# Tuning a nanobody against elongation factor 1-beta

Target, elongation factor 1-beta: MGNVVITAKIYADDPASFEDIKSSISRLGRLADSRIEDVGFGAKVLKVLIVMPDTAGGDIEEKLKAIKGVSQVQVEDVSLMA

Starting nanobody (VHH): QVQLQESGGGLVQAGGSLRLSCAASGSTLTPFIAGWYRQAPGKEREFVATIFDSGKTKYADSVKGRFTISRDNAKNTVYLQMNSLKPEDTAVYYCAVLVLSSGRGGRSYDYWGQGTQVTVSS

Structure prediction before any mutation:
């Protein structure tokens, strides 16, 4: 039994949603780090580092997209924790 | 590849209206963001309006209440309705889109049009 470390970009139309989105991510796994960055065009992105059991890893992109307030998701990396 | 072509610019008197169009070709994907920027002589390019794939819009304070952005996804076209035009709206107007690729290691790509001149005389 092991964990995966996921880095992802979470997009939302309304940056005010990011706090609720972070709470929802915490129910999927441990939110080990997060930060909000500007991406231009009047948009912001929430970058996250999530630690979760590798048995829960199925469609992580789909699970993140299903969170209320999330418009787009880009999974940057998925790594096994040694 | 996405190619963007603006149209609808021209000369108009203050208080008048113009409608800019931005037709996209080369892809049928809906951009995450489509928007309009403008650049007046001697100034930096500035944000005017944006529309997200959800339909949500955002505007620069200087154009709120006067400009309306909209999109027709079936025609791959973005519009900017400009009402109550002022001489300070004089600029080259650029259409731009932000496209997000899916999958792991996904990236963002921006595409820009060549611009259309809007001139508002007093």
């Amino acid at each position: 039994m092991g964990n995966v470390v996921i880095t992802a970009k979470i997009y939302a139309d309304d940056p005010a949603s990011f706090e609720d989105i972070k709470s929802s991510i915490s129910r999927l796994g441990r939110l080990a780090d997060s930060r909000i960055e500007d991406v231009g065009f009047g948009a912001k992105v929430l970058k996250v580092l999530i630690v979760m059991p590798d048995t829960a890893g199925g469609d992580i992109e789909e699970k993140l997209k299903a969170i209320k307030g999330v418009s787009q998701v880009q999974v940057e990396d998925v790594s096994l924790m040694a | 590849q996405v190619q963007l072509q603006e149209s609808g610019g021209g000369l108009v008197q203050a208080g008048g209206s113009l409608r800019l169009s931005c037709a996209a070709s080369g892809s049928t994907l809906t951009p995450f963001i489509a928007g309009w920027y403008r650049q007046a002589p001697g100034k930096e390019r500035e944000f005017v309006a944006t529309i997200f794939d959800s339909g949500k819009t955002k505007y620069a304070d200087s154009v709120k209440g006067r400009f309306t952005i909209s999109r027709d996804n079936a025609k791959n076209t973005v519009y900017l309705q400009m009402n109550s035009l002022k001489p300070e709206d004089t600029a080259v107007y650029y259409c731009a889109v932000l496209v997000l690729s899916s999958g792991r290691g996904g990236r963002s790509y921006d595409y820009w049009g060549q611009g259309t001149q809007v001139t508002v005389s007093s």

The site on the target includes a loop carrying Phe41, Gly42 and Ala43, a stretch from Tyr11 to Asp13, and the strand from Ser71 to Gln74, with the helical Glu61 and Lys65 nearby. Numbering runs sequentially along each chain, not by an antibody scheme.

Nothing here is measured in a lab: the structures and the effects on binding are all computed. Each mutant is compared with the baseline, the best design up to that point.

## 1. Phe32Leu/Ile33Tyr/Ser101Thr

In the binder's CDR1, Phe32 rests on target Tyr11 and Gln72, and Ile33 on Phe41. In CDR3, the Ser101 backbone hydrogen-bonds to target Gln74. With these replacements, predicted binding goes up, and the mutant becomes the baseline.

Leu32 keeps the Tyr11 contact and Thr101 keeps the backbone bond, while Tyr33 reaches target Ala43 as well as Phe41. The broader ring plausibly covers this loop better, though its effect isn't isolated.

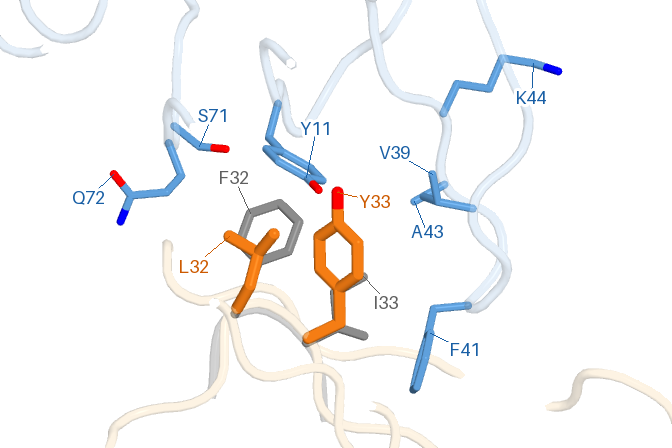
Ile33Tyr and Phe32Leu near target Tyr11, Phe41, Ala43 and Gln72, with old side chains gray, new ones orange and target residues blue. Each close-up shows one of several predicted models, with close polar atoms joined by dashes; a bond that most other predictions lack is treated as absent in the text.

## 2. Asp53Arg/Leu100Val/Gly106Ser/Arg107Tyr

Binder Asp53 in CDR2 has no steady contact. In CDR3, Leu100 lies against target Tyr11 and Gln72, and the backbones of Gly106 and Arg107 bond to Gln74. This variant is predicted to bind more avidly than the baseline, so it is carried forward.

Val100 packs against target Tyr11, Gln72 and Gln74 and adds a backbone bond to Gln72. Binder Leu32 gains contact with Ser71 and Gln72, while the other new residues only graze the target. The shorter valine may seat CDR3 better on the strand, offsetting several lost backbone bonds.

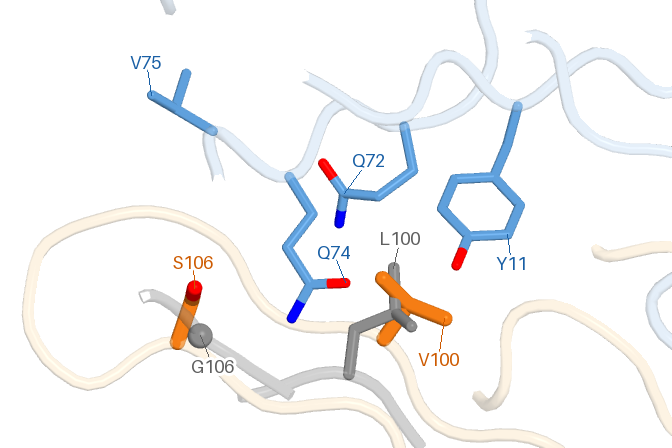
Leu100Val and Gly106Ser beside target Tyr11, Gln72, Gln74 and Val75.

## 3. Phe52Asn/Val97Gly/Gly103Leu

Binder Phe52 in CDR2 leans on target Asp13. In CDR3, Val97 brushes Phe41 and the Gly103 backbone bonds to Glu61. Together, the replacements sharply weaken predicted binding, and the baseline stays.

No reliable complex emerges to inspect. Losing an aromatic surface could be responsible, as could removing one glycine and adding another, which changes the shapes CDR3 can adopt.

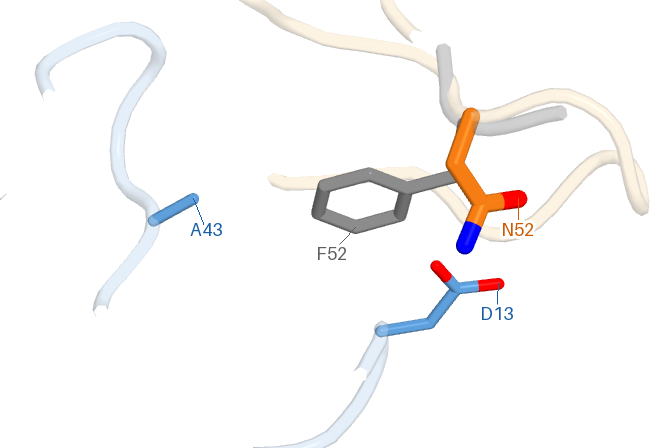
Phe52Asn laid onto the earlier design's pose, with target Asp13 and Ala43.

## 4. Leu32Thr/Ala34Phe/Phe52Tyr/Ala96Glu

Binder Leu32 contacts target Tyr11, Ser71 and Gln72, and Phe52 contacts Asp13. Ala96 sits against target Phe41, which Ala34 just reaches. Introduced into the baseline, these replacements produce a large loss in predicted binding and are dropped.

The binding geometry is uncertain. A bulky ring and a carboxylate in place of small alanines may crowd the space for Phe41, so the conservative Phe52Tyr can't be judged separately.

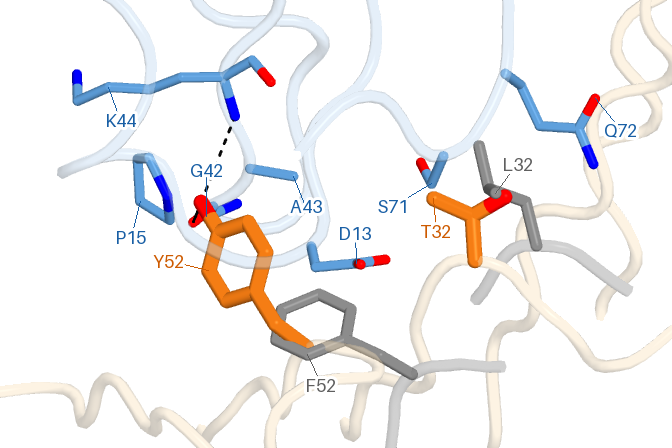
Phe52Tyr and Leu32Thr with target Asp13, Ala43, Ser71 and Gln72.

## 5. Ser54Leu/Ser106Asp/Ser108Asp

Here three binder serines are examined: Ser54 in CDR2 hydrogen-bonds to target Asp13, while Ser106 and Ser108 in CDR3 lightly touch the Gln74 area. Predicted binding is diminished, and the serines stay.

Asp108 gains a salt bridge to target Lys9 and a bond to Gln74, but Asp106 adds little. Leu54 packs against Asp13 and Ser71 and bonds to Asp13 only through its backbone. A hydroxyl probably suits that carboxylate better than a greasy side chain does.

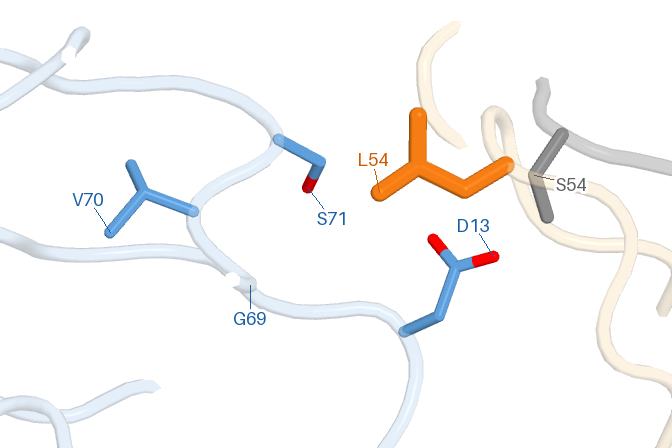
Ser54Leu beside target Asp13 and Ser71.

## 6. Thr50Ile/Thr101Asp/Ser102Val/Ser108Gly

Binder Thr50 in CDR2 packs against target Phe41 and bonds to its backbone, and Ser102 in CDR3 bonds to Lys65. Thr101 and Ser108 make only glancing contacts. Relative to the baseline, the modelled interaction is much weaker, so nothing is kept.

The mutant has no dependable pose. Isoleucine and valine lack the hydroxyls of Thr50 and Ser102, which could leave polar target groups without partners.

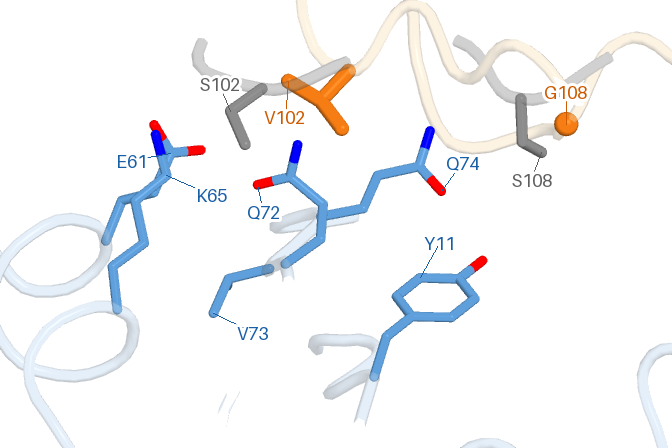
Ser102Val and Ser108Gly laid onto the earlier design's pose, near target Tyr11, Lys65 and Gln74.

## 7. Leu32Lys/Ala96Ile/Ser102Gly/Tyr107Arg

Binder Leu32 packs by target Tyr11, Ala96 meets Phe41, Ser102 bonds to Lys65, and Tyr107 skims Gln74. What happens to predicted binding is that it falls steeply, leaving the baseline in place.

No convincing complex forms. Charge at a packing position, extra bulk beside Phe41 and the missing hydroxyl at 102 are all plausible causes.

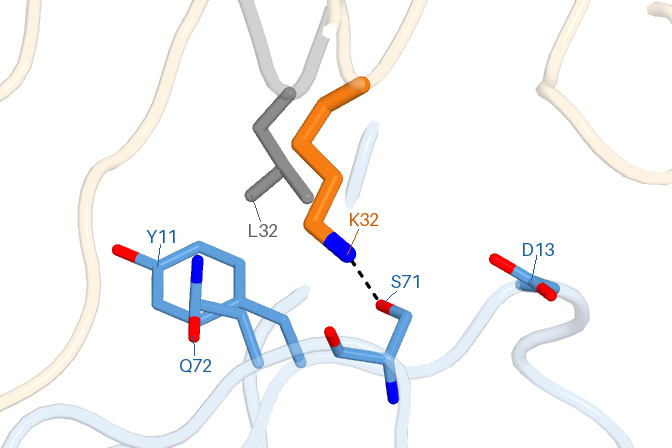
Leu32Lys with target Tyr11, Asp13, Ser71 and Gln72.

## 8. Ala34Thr/Lys56Gly/Asp110Thr

Binder Ala34 grazes target Phe41, Lys56 in CDR2 forms a salt bridge with Asp14, and Asp110 in CDR3 has no steady contact. This variant is predicted to bind more avidly and becomes the new baseline.

Thr110 now packs against target Phe41, while Thr34 still only grazes it and Gly56 makes no lasting contact. An uncharged neighbor for the aromatic ring may explain the gain. The salt bridge appears dispensable, as exposed ones often are.

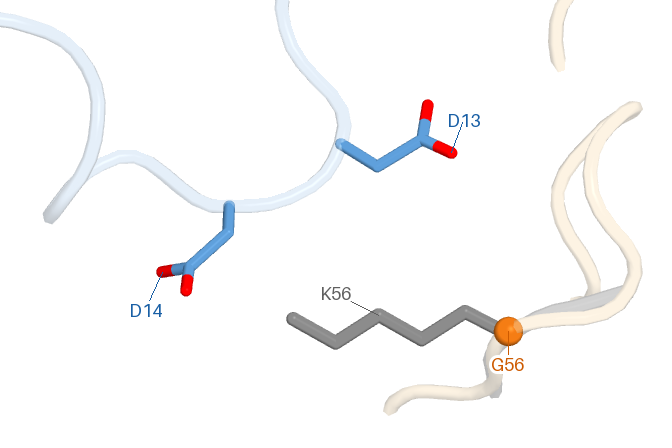
Lys56Gly beside target Asp13 and Asp14.

## 9. Tyr33Leu/Phe52Asn/Thr101Gln/Ser102Leu

In this baseline, binder Tyr33 bonds to the target's Ala12 backbone and covers Phe41 and Ala43. Ser102 bonds to Lys65, Gln72 and the Val73 backbone. Phe52 rests on Asp13, and Thr101 skims the strand. The replacements greatly weaken predicted binding and are discarded.

No pose can be trusted. The leucines cannot supply the side-chain hydrogen bonds of Tyr33 and Ser102, a likely cost on top of losing the Phe52 ring.

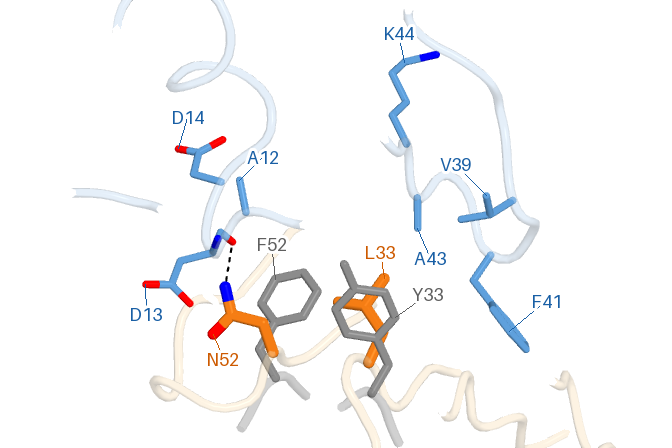
Tyr33Leu and Phe52Asn with target Ala12, Asp13, Phe41 and Ala43.

## 10. Leu32Phe/Tyr33Gly/Lys58Glu/Ser108Thr

Binder Leu32 spans target Tyr11, Ser71 and Gln72, and Tyr33 spans Ala12, Phe41 and Ala43. Lys58 in CDR2 lies against Gly42, and Ser108 is peripheral. The replacements produce a large predicted loss in binding, so the baseline holds.

Glu58 keeps the Gly42 contact and Thr108 bonds to Gln74, but Phe32 packs only on Tyr11 and Gly33 hardly reaches Phe41. Binder Val100 and Ser102 also lose their bonds to Gln72 and Lys65, respectively. Stripping away the tyrosine ring is a likely contributor.

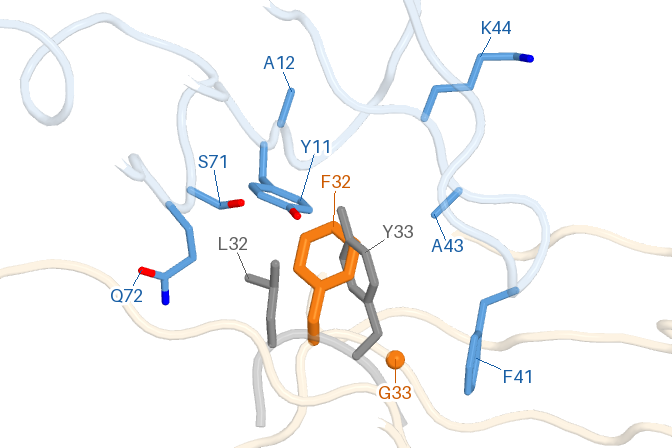
Leu32Phe and Tyr33Gly with target Tyr11, Ala12, Phe41 and Gln72.

## 11. Thr34Tyr/Val100Leu/Ser106Arg

Here the replacements fall on binder Thr34, at the edge of target Phe41; Val100, which packs on the strand and bonds to Gln72; and Ser106, which bonds to Gln74. Predicted binding is greatly diminished, and none is kept.

Arg106 forms a salt bridge with target Glu61, and Tyr34 gains no real contact. Leu100 still packs but lacks the backbone bond to Gln72, as it did before mutant 2. Binder Leu32 lets go of Ser71 and Gln72, and Ser102 of Lys65. This suggests that valine gives the closer fit.

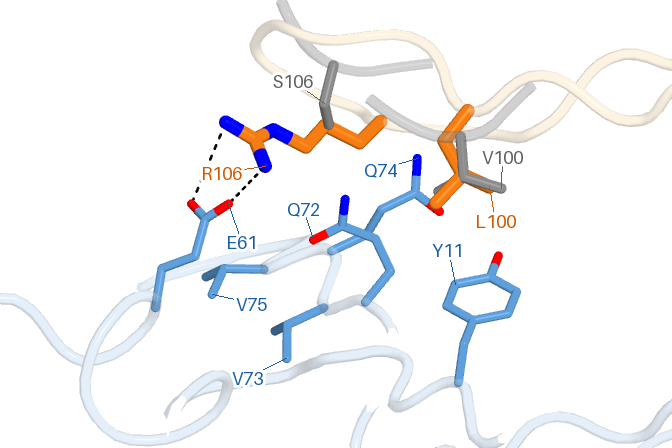
Val100Leu and Ser106Arg near target Tyr11, Glu61, Gln72 and Gln74.

## 12. Leu32Phe/Tyr33Leu/Thr34Ser/Ser108Asp

Binder Leu32 and Tyr33 together cover target Tyr11, Gln72, Phe41 and Ala43, while Thr34 and Ser108 scarcely touch the target. Relative to the baseline, the computed interaction is far weaker, and the mutant is set aside.

Phe32 packs broadly and Asp108 again pairs with target Lys9. However, Leu33 retains only Phe41, Ser34 loses touch, binder Leu98 comes off Phe41, and Ser102 loses Lys65. The new contacts apparently cannot make up for these losses.

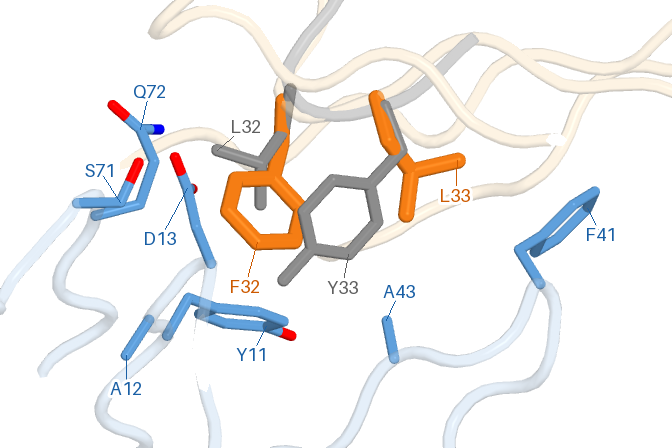
Leu32Phe and Tyr33Leu with target Tyr11, Ala12, Phe41 and Ala43.

## 13. Leu32Pro/Tyr33Lys/Ser108Asn

Binder Leu32 sits on target Tyr11 and the adjoining strand, Tyr33 on the Phe41 loop, and Ser108 at the rim. Predicted binding drops sharply, so the baseline is unchanged.

The complex is too uncertain to read. Proline may distort CDR1, and lysine puts a flexible, charged chain where a ring covered nonpolar surface.

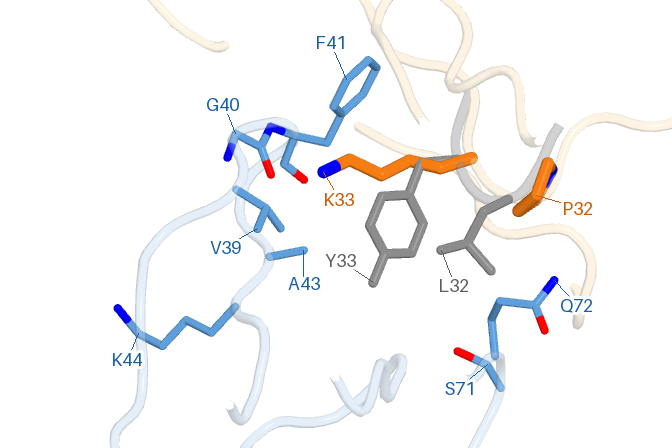
Tyr33Lys and Leu32Pro laid onto the earlier design's pose, with target Phe41, Ala43, Ser71 and Gln72.

## 14. Phe52His/Leu98Lys/Thr110Gln

Binder Phe52 contacts target Asp13, while Leu98 and Thr110 in CDR3 both press against Phe41. This variant is expected to bind far less avidly than the baseline and is not adopted.

It has no well-defined placement. Lysine and glutamine would make the surroundings of Phe41 more polar, and burying an unpaired charge there would probably be costly.

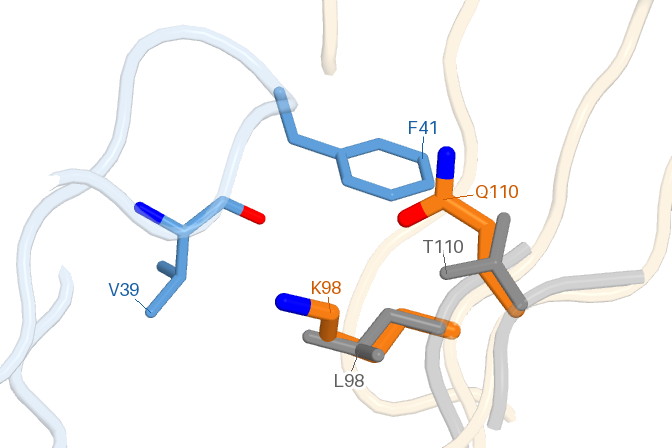
Thr110Gln and Leu98Lys laid onto the earlier design's pose, beside target Val39 and Phe41.

## 15. Tyr33Asp/Gly35Thr/Ser102Arg/Tyr107Arg

Binder Tyr33 links target Ala12 to the Phe41 loop, and Ser102 links Lys65 to the strand. Gly35 and Tyr107 just brush Phe41 and Gln74, respectively. The replacements markedly weaken predicted binding, and the baseline remains.

No credible pose results. Asp33 would bring negative charge near target Asp13, and Arg102 positive charge near Lys65, so repulsion may add to the lost contacts.

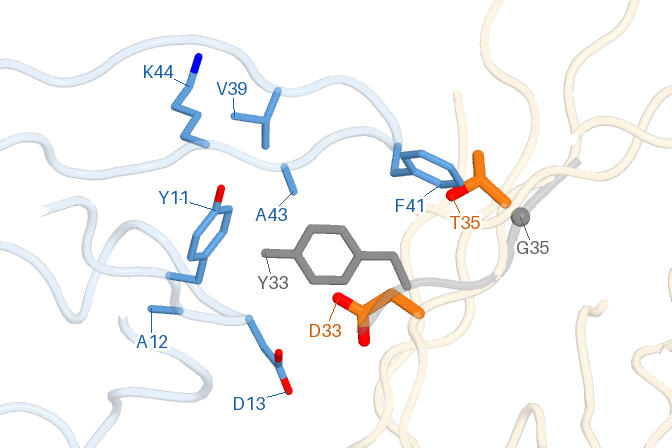
Tyr33Asp and Gly35Thr laid onto the earlier design's pose, with target Ala12, Asp13, Phe41 and Ala43.

## 16. Tyr33Arg/Val100Thr/Ser102Asp

Binder Tyr33 covers target Phe41 and Ala43, Val100 packs on Tyr11, Gln72 and Gln74, and Ser102 bonds to Lys65, Gln72 and Val73. The replacements produce a large loss in predicted binding and are not kept.

Again the placement is unresolved. The charges at 33 and 102 are reversed from the previous mutant without any rescue, which hints that shape and hydrogen bonding matter more there. Thr100 also puts a hydroxyl in a packing position.

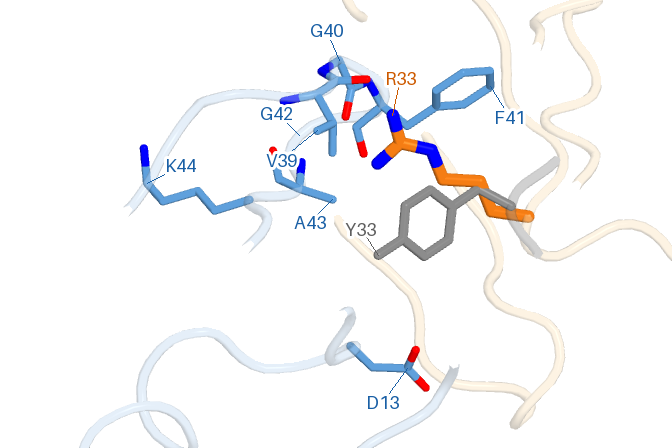
Tyr33Arg laid onto the earlier design's pose, with target Asp13, Phe41 and Ala43.

## What this target wants from a binder

The best design is mutant 8, which also carries the replacements from mutants 1 and 2. It has a confidently modelled interface and is predicted to bind far better than the starting nanobody.

Final sequence: QVQLQESGGGLVQAGGSLRLSCAASGSTLTPLYTGWYRQAPGKEREFVATIFRSGGTKYADSVKGRFTISRDNAKNTVYLQMNSLKPEDTAVYYCAVLVVTSGRGSYSYTYWGQGTQVTVSS

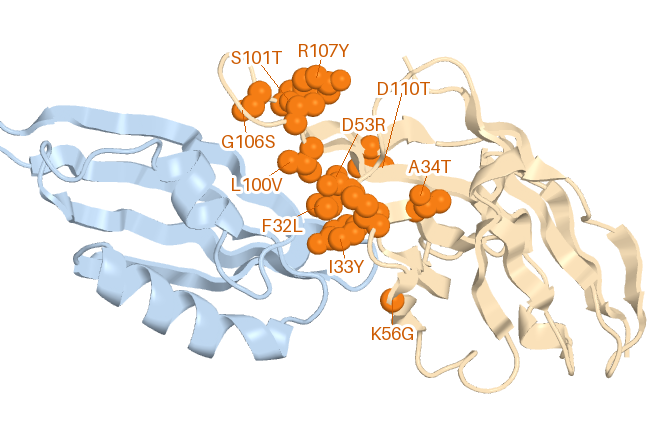
The whole final complex, with the target pale blue, the binder pale orange and side chains that differ from the start as orange spheres.

Every mutant combines several replacements, so preferences at single positions are inferences. The predictions favor an uncharged cradle for target Phe41, built from binder Tyr33, Thr50, Ala96, Leu98 and Thr110 plus framework Tyr37 and Phe47. Tyrosine suits position 33 because it can both pack and bond to the Ala12 backbone, while position 96 seems best kept small.

Along target Tyr11 and the Ser71 to Gln74 strand, they favor modest aliphatic side chains, Leu32 and Val100. Small hydroxyl residues suit the polar spots: binder Ser102 for Lys65, Gln72 and Val73, Ser106 for Gln74, and Ser54 for Asp13, with Phe52 packing alongside.

They disfavor charge or added bulk around target Phe41, and every mutant that replaces binder Tyr33, Phe52 or Ser102 fares much worse. Avoid trading this close fit for salt bridges: those to target Lys9 and Glu61 appear only in mutants with weaker predicted binding, and the one to Asp14 is lost in a mutant that improves.